Side-chain preferences of a minibinder against a MarR family regulator

The binder covers a largely helical surface of a bacterial MarR family transcriptional regulator, where aromatic and aliphatic side chains lie among lysines and exposed backbone groups. The binder has 68 residues, and meets this surface with a phenylalanine-rich loop near its N-terminus and with its first three helices. All structures here are models, and every effect on binding comes from calculation rather than experiment.

Target sequence: MNKLNRENLTIIDLISEQHLVLRKLVEDRWMEISNIEFSHTEWFLLSKTEQESLTISKAATLIGISRQAMQKCAKKLEERGYINFFYKKDNKRDKYIVLTETGRDCCNKNNNLKKRIENEIIENIGNVKVKDFKELLKKDWLK

Starting binder sequence: VLSFFFSSFFFFFPPQIYYLMYLRENGPEGAAEFLRELFGPDADEDDAADFLATFSEEEREEYRRLLQ

A model of the two together, with the target as the first chain:
Amino acid sequence: MNKLNRENLTIIDLISEQHLVLRKLVEDRWMEISNIEFSHTEWFLLSKTEQESLTISKAATLIGISRQAMQKCAKKLEERGYINFFYKKDNKRDKYIVLTETGRDCCNKNNNLKKRIENEIIENIGNVKVKDFKELLKKDWLK
Amino acid sequence: VLSFFFSSFFFFFPPQIYYLMYLRENGPEGAAEFLRELFGPDADEDDAADFLATFSEEEREEYRRLLQ
Repeated sequence: MNKLNRENLTIIDLISEQHLVLRKLVEDRWMEISNIEFSHTEWFLLSKTEQESLTISKAATLIGISRQAMQKCAKKLEERGYINFFYKKDNKRDKYIVLTETGRDCCNKNNNLKKRIENEIIENIGNVKVKDFKELLKKDWLK
Repeated sequence: VLSFFFSSFFFFFPPQIYYLMYLRENGPEGAAEFLRELFGPDADEDDAADFLATFSEEEREEYRRLLQ
């Protein structure tokens, strides 16, 4: 994507371009510090499970893949030691995902990496501007 | 719904749309590369078939068109 053509881009395209730049930066630096590789689906499970209780069925719906595909990806994470499965009392159909200590440590390491990158952005753009931009991102833009 | 969870959710569109974009740009090998990004390096023909089964009728129609 050509950065020199940003002058005429709408906000939708500007966000898309910056997302790609930042995503590649995080991925490159993650490989440098961890040498651990996860698929997109595996990262989705790790990050979402850190934030909220998640079933296999709900995770599959959120990302837009089949339940069988989600179960296969989750099984690989479990075998690698990053998650476990459990069922709530009296509910044997909904398989829940929980981070192991190793999975949580991995998420923390990635979060710290992203904080360091955010500090670089702050140094380049300015703390007040970045703070204001984050507040705008938190709003509901369309009612 | 501009907010995607954590940096691990990198897609702006549903994965079916990205699959078709990779297929259009780089043919079947491009589509296979997308599936390896989505599911991991072990993604195989069974994963591809399962994924294609999630396509809407409109998405299936575009898929057939691109294979001609």

Each candidate is built from the current lead, initially the starting design, and compared with it. Substitutions are always in the binder, and target residues are identified as such.

1. S8Q and F11L alter the N-terminal loop, where Ser8 has no stable target contact and Phe11 rests against target His40. The pair gives a predicted gain and becomes the current lead. The pose shifts, and Gln8 lies against target Trp43 while hydrogen-bonding to target Asn110 and Lys114. Leu11 keeps the histidine contact, and binder Phe9 now meets target Arg23 and Val26. The longer reach of glutamine plausibly helps, although this candidate cannot separate the two substitutions.

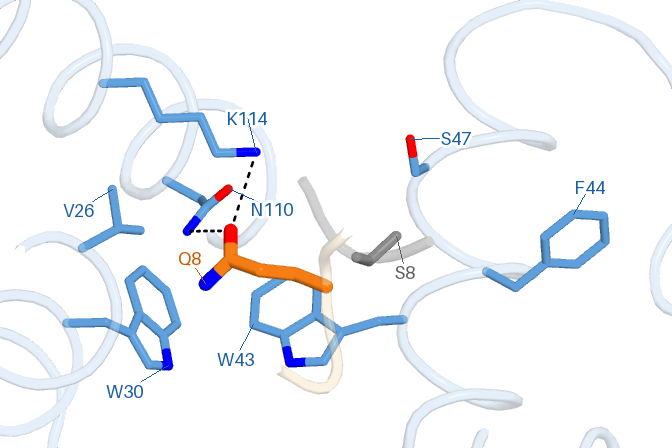
S8Q near target Trp43, Asn110 and Lys114, with the old side chain in gray, the new one in orange and target residues in blue. Here and below, any dashes link polar atoms that lie close in one sampled model; only those that persist from model to model count as bonds in the text.

2. Q16R replaces a glutamine in helix 1 that hydrogen-bonds to the backbone of target Gly64. Predicted affinity is lower. Arg16 only grazes the glycine, suggesting that the shorter, neutral amide is better placed to reach this backbone.

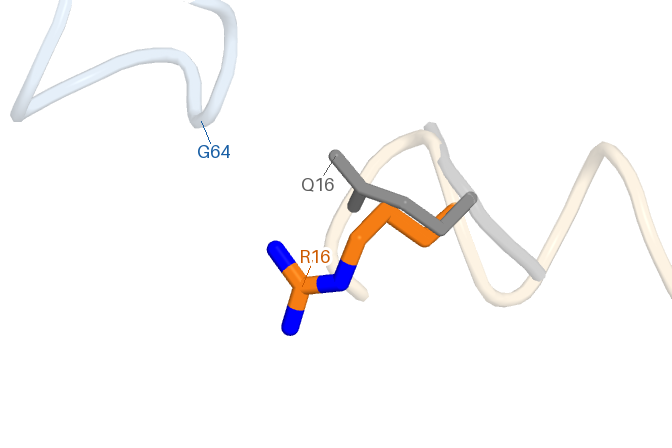
Q16R beside target Gly64.

3. L11N puts a small amide in place of the leucine lying against target His40. The substitution is predicted to weaken binding. Asn11 finds no lasting partner, and the hydrogen bonds from binder Ser7 to target His40 and from Gln8 to target Lys114 disappear. Nonpolar contact at position 11 may help seat the surrounding loop.

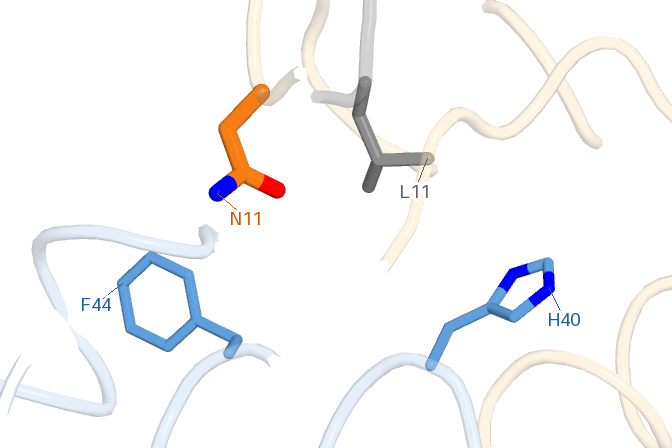
L11N with target His40 and Phe44.

4. L38E changes a helix 2 leucine that touches target His40 and hydrogen-bonds through its backbone to target Ser39 and Thr41. The predicted loss is large, and the complex can no longer be modelled with confidence. With no reliable contacts to inspect, one possible explanation is that a carboxylate is poorly accommodated near target Ile63 and Ile65.

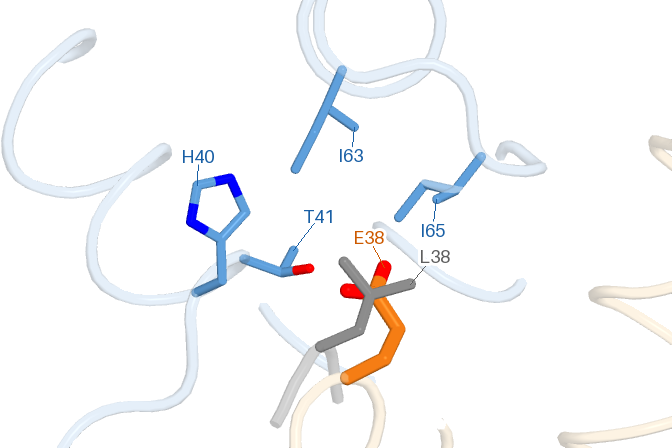
L38E laid onto the earlier design's pose, with target His40, Thr41, Ile63 and Ile65.

5. F51G removes a ring in helix 3 that only brushes target Ile65. Predicted affinity decreases sharply, and no reliable binding arrangement emerges. So slight a contact does not account for the loss. The ring may support the binder's own fold, and glycine also tends to destabilize helices.

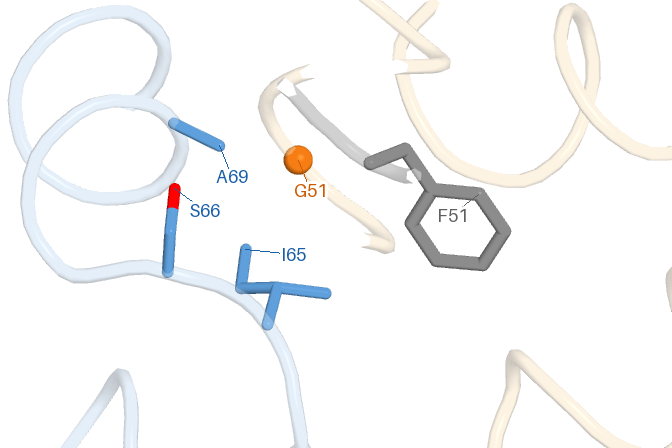
F51G with target Ile65, Ser66 and Ala69.

6. L11I and L38Q replace two leucines that both touch target His40, the latter also making backbone hydrogen bonds to target Ser39 and Thr41. Together they produce a predicted loss. Gln38 keeps those bonds and adds another to target Thr41, but the pose shifts and Ile11 moves to target His19. Binder Gln8 loses target Trp43 and Asn110, a disruption that new contacts from binder Tyr18 apparently fail to offset. Either substitution could be responsible.

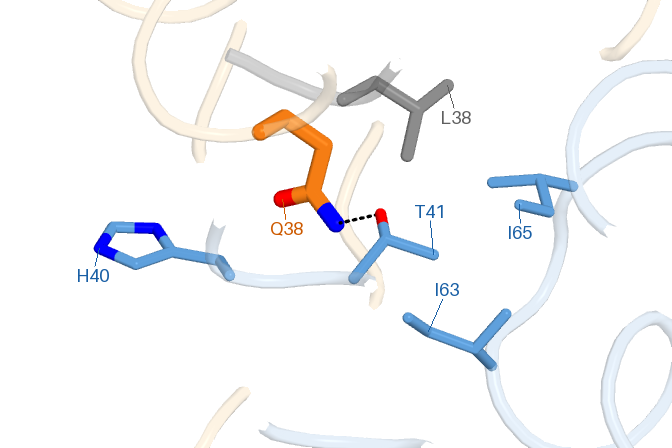
L38Q with target His40, Thr41, Ile63 and Ile65.

7. E37F changes a helix 2 residue that shares a backbone hydrogen bond with target His40, while L66I changes a helix 4 residue with no persistent target contact. Predicted affinity increases, and this candidate becomes the current lead. Phe37 preserves the bond and lays its ring against the histidine, while Ile66 remains out of contact. Binder Ser7 and Gln8 gain backbone bonds to target Glu27, although Gln8 loses target Lys114 and Leu38 loses its contact with the histidine. The added ring is a plausible cause, but it is not tested alone.

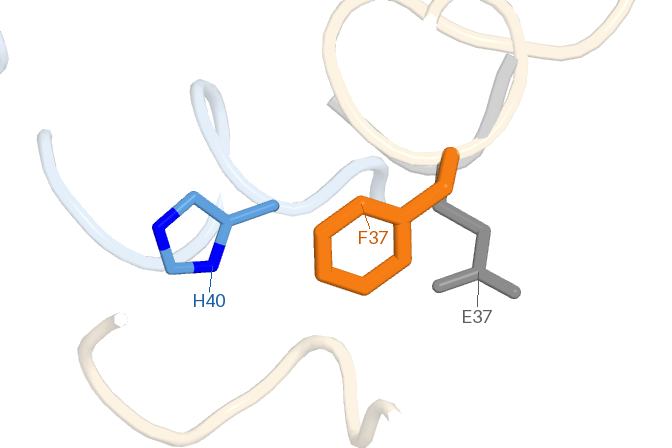
E37F beside target His40.

8. F10P replaces a loop phenylalanine that makes only glancing contact with target Arg23 and His40. Predicted affinity is higher, so the proline is carried into the current lead. Pro10 touches the same residues just as lightly, leaving the gain unexplained by contacts. Its restricted backbone may favor the loop's bound shape.

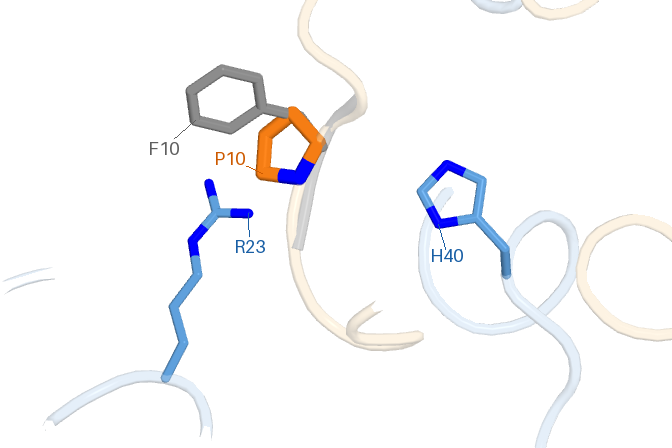
F10P with target Arg23 and His40.

9. L38N substitutes the leucine whose backbone hydrogen-bonds to target Thr41. It is predicted to weaken binding greatly, and the binder's placement becomes uncertain. Asparagine is neutral, so charge cannot be the whole difficulty at this position. Taken with the glutamate and glutamine candidates, the result suggests that a nonpolar, helix-favoring side chain helps position this backbone.

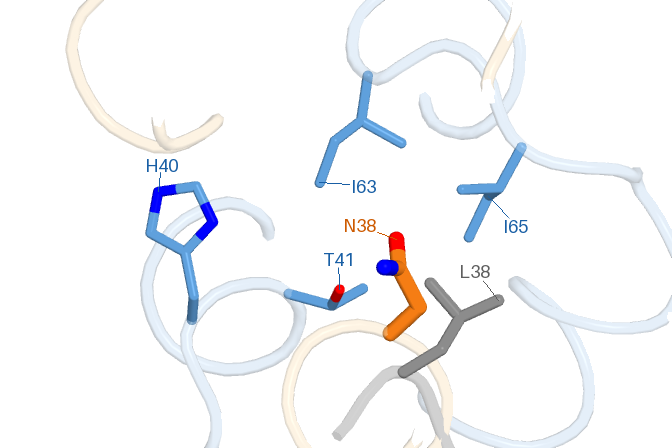
L38N with target His40, Thr41, Ile63 and Ile65.

10. L11M and F51Y alter the loop leucine against target His40 and the helix 3 ring at the edge of target Ile65. A large predicted loss follows. Met11 still meets the histidine and Tyr51 sits more fully against the isoleucine, while binder Gln8 no longer lies against target Glu27. These modest differences explain neither the size of the loss nor which substitution causes it.

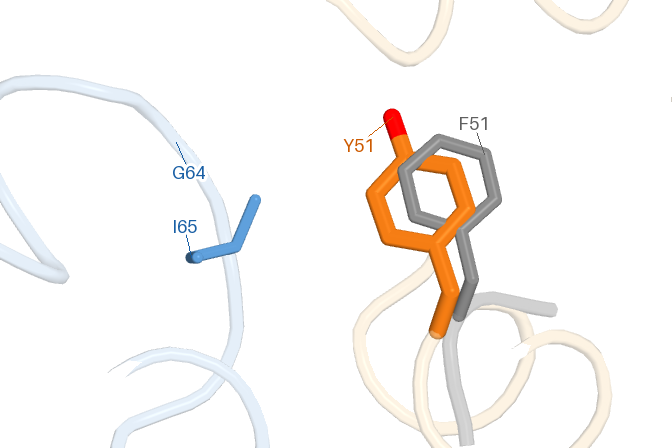
F51Y with target Gly64 and Ile65.

11. L11F restores the starting residue in place of the leucine touching target His40. Predicted affinity decreases. Phe11 also meets the histidine, but binder Gln8 loses its close fit against target Glu27. This isolated reversal favors leucine, perhaps because its size and shape suit the loop better, and suggests that F11L contributed to the first predicted gain.

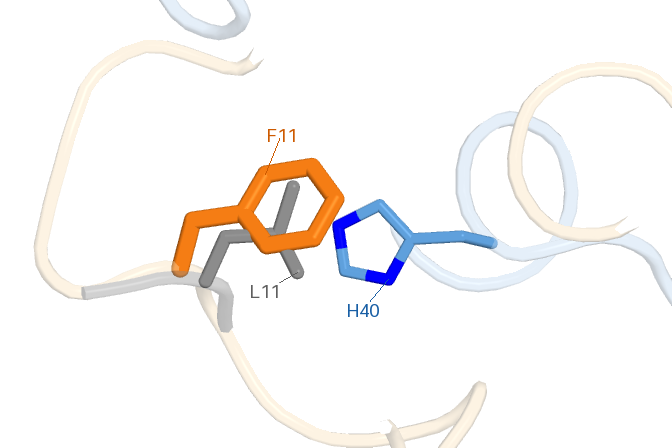
L11F beside target His40.

12. D47L replaces the helix 3 aspartate that forms a salt bridge with target Lys72. The outcome is a predicted loss. Leu47 lies against target Ala69 and Lys72, binder Asp44 takes over the salt bridge, and binder Phe39 reaches target Cys73. Despite these additions, a bulky nonpolar group seems less suitable than a small polar one beside the lysine.

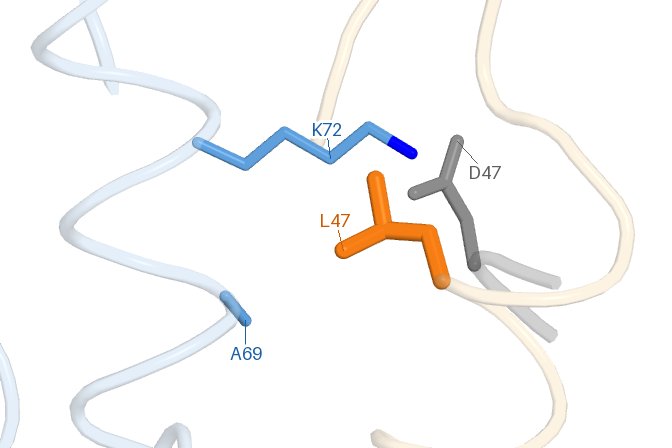
D47L with target Ala69 and Lys72.

13. Q8S and F37S remove the glutamine contacting target Glu27, Trp43 and Asn110 and the ring resting on target His40. Predicted affinity is lower. Ser8 still touches the tryptophan and makes a backbone bond to target Lys114, but loses its other partners. Ser37 retains only its backbone bond, and binder Phe6 leaves target Arg23, Lys24 and Glu27. Reduced contact probably matters, though the share of each substitution is unknown.

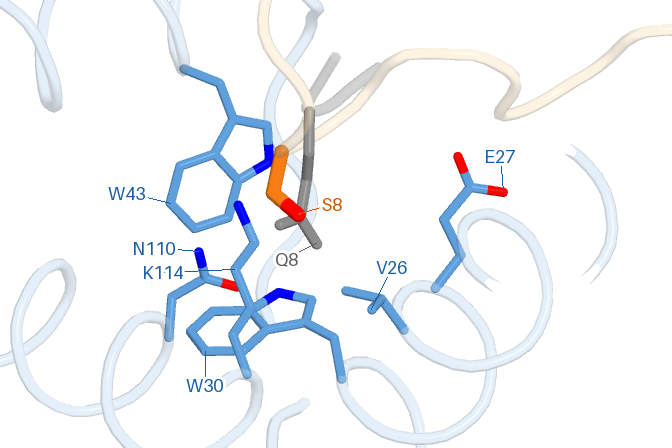
Q8S with target Glu27, Trp43, Asn110 and Lys114.

14. D42P changes a loop aspartate that forms a salt bridge with target Lys76, and D50R changes a helix 3 aspartate hydrogen-bonded to target Ser66. The pair is predicted to weaken binding severely, and yields no trustworthy model of the complex. Removing acids and adding a positive charge near target lysines could be unfavorable, and proline could also distort the loop.

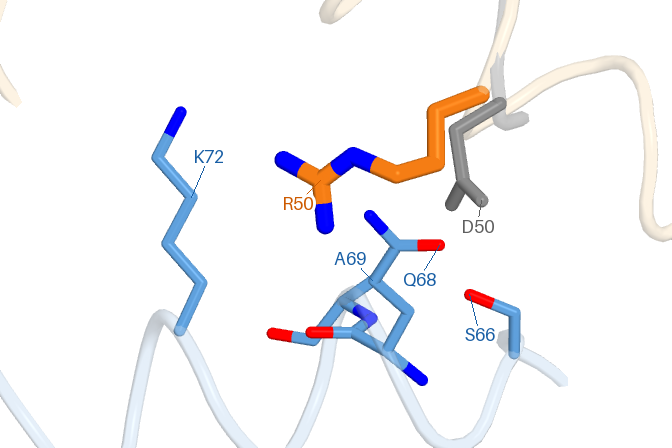
D50R laid onto the earlier design's pose, with target Ser66, Gln68, Ala69 and Lys72.

15. F37L and D47S replace the ring against target His40 and the aspartate paired with target Lys72. Predicted affinity is essentially unchanged, and the current lead stays. Leu37 keeps only the backbone bond, Ser47 scarcely reaches the lysine, and binder Thr54 leaves target Ser66. New contacts from binder Phe9 to target Glu27, and from Phe12 to target Leu20 and Arg23, may compensate. Neither the ring nor the salt bridge appears indispensable.

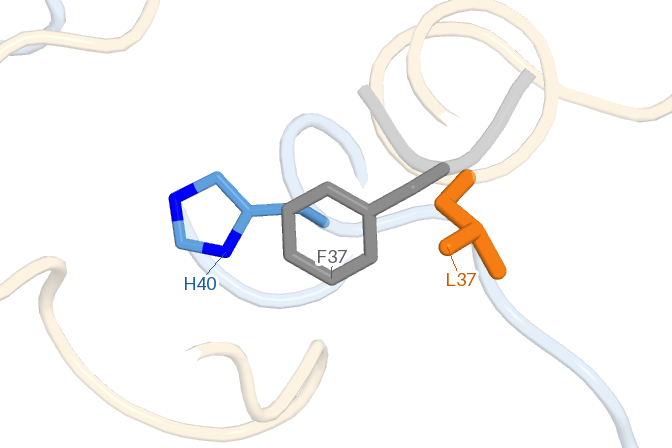
F37L beside target His40.

16. Q8R and F12Y alter the loop where Gln8 meets target Glu27, Trp43 and Asn110, and Phe12 meets target His19. Predicted affinity is much lower. Neither new residue holds a stable contact, and binder Phe6 and Ser7 also lose partners. Arginine may be too long, or repelled by target Lys114, but an effect of the tyrosine hydroxyl cannot be excluded.

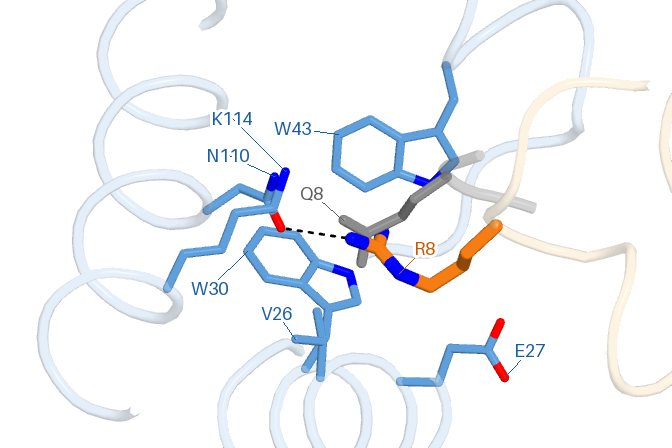
Q8R with target Glu27, Trp43, Asn110 and Lys114.

17. F9Y changes a loop residue that lies against target Arg23 and Val26 and makes a backbone bond to target His40, while D47R changes the salt-bridge partner of target Lys72. The combination brings a large predicted loss. Tyr9 keeps the arginine contact but trades the others for target His19. Arg47 places like charge beside the lysine, and binder Phe39 loses its backbone bond to target Lys76. Repulsion probably contributes, as may the altered loop contacts.

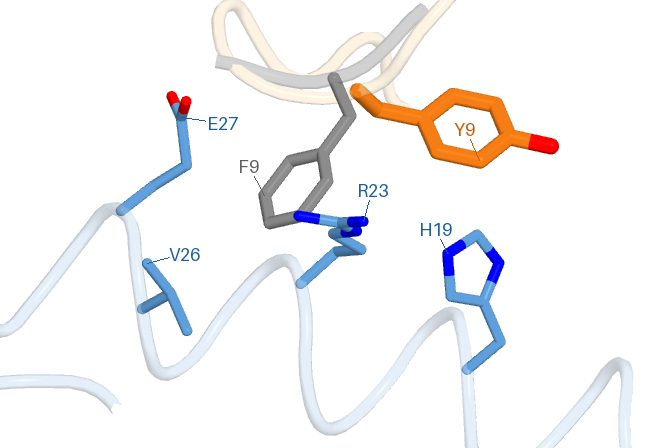
F9Y with target His19, Arg23, Val26 and Glu27.

18. F39Y adds a hydroxyl to a helix 2 residue that rests against target Ile65 and Ala69 and bonds through its backbone to target Lys76. There is no appreciable change in predicted affinity, and the current lead is retained. Tyr39 preserves these interactions, so the site seems to accommodate the hydroxyl without benefiting from it.

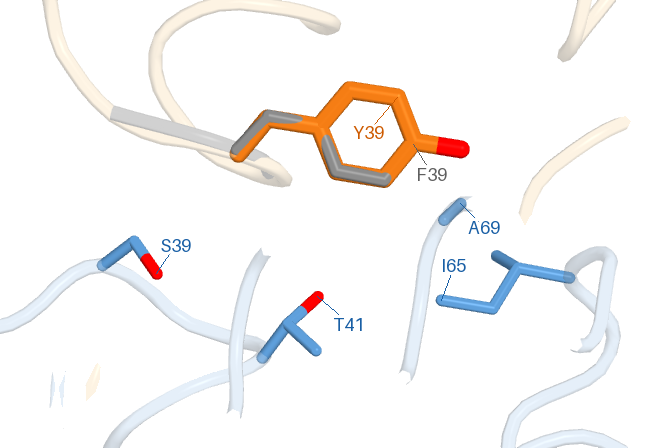
F39Y with target Ser39, Thr41, Ile65 and Ala69.

19. S7A replaces a loop serine whose backbone bonds to target Glu27 and His40, and F39W enlarges the ring against target Ile65 and Ala69. Predicted affinity decreases steeply. Ala7 keeps its backbone bonds, and Trp39 keeps the nonpolar contacts but loses the bond to target Lys76. The indole may be too bulky, although loss of the serine hydroxyl could also matter.

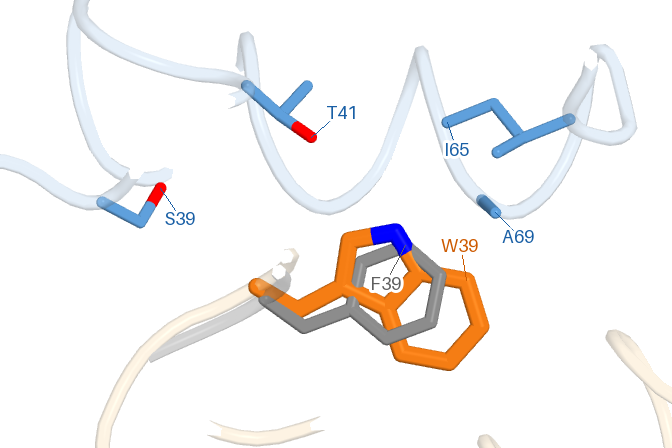
F39W with target Ser39, Thr41, Ile65 and Ala69.

The best design overall is candidate 8, which carries S8Q, F10P, F11L, E37F and L66I. Its predicted affinity is far higher than that of the starting design, and its interface is modelled with confidence.

Final binder sequence: VLSFFFSQFPLFFPPQIYYLMYLRENGPEGAAEFLRFLFGPDADEDDAADFLATFSEEEREEYRRILQ

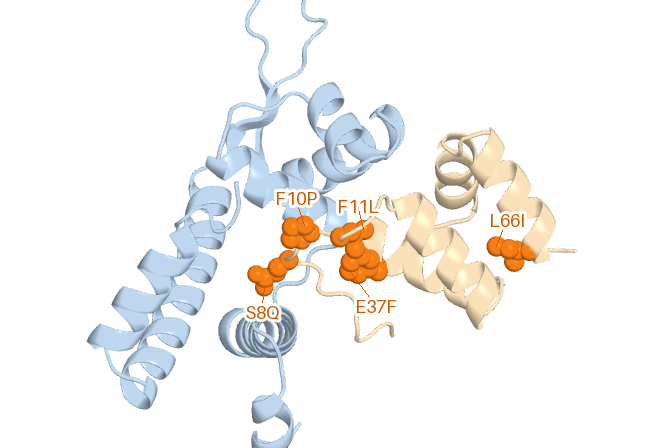
The final complex, with the target in pale blue, the binder in pale orange and side chains that differ from the start as orange spheres.

The predictions favor a binder that surrounds target His40 and hydrogen-bonds to the backbone there and at target Thr41. In the binder's loop, they favor phenylalanines at positions 6, 9 and 12 along the target helix spanning His19 to Glu27, glutamine at 8 reaching target Trp43 and Asn110, proline at 10, and leucine at 11 against the histidine. Further along, they favor glutamine at 16 for the backbone of target Gly64, a nonpolar residue at 37, leucine at 38, phenylalanine or tyrosine at 39 against target Ile65 and Ala69, and phenylalanine at 51. Binder aspartates at 42, 47 and 50 complement target Lys76, Lys72 and Ser66, though a small neutral residue may serve at 47.

The predictions disfavor polar side chains at binder position 38, asparagine or phenylalanine at 11, arginine at 16, leucine at 47 and glycine at 51. Arginine at 8, 47 or 50, tryptophan at 39 and tyrosine at 51 also warrant caution, although each is seen only alongside another substitution.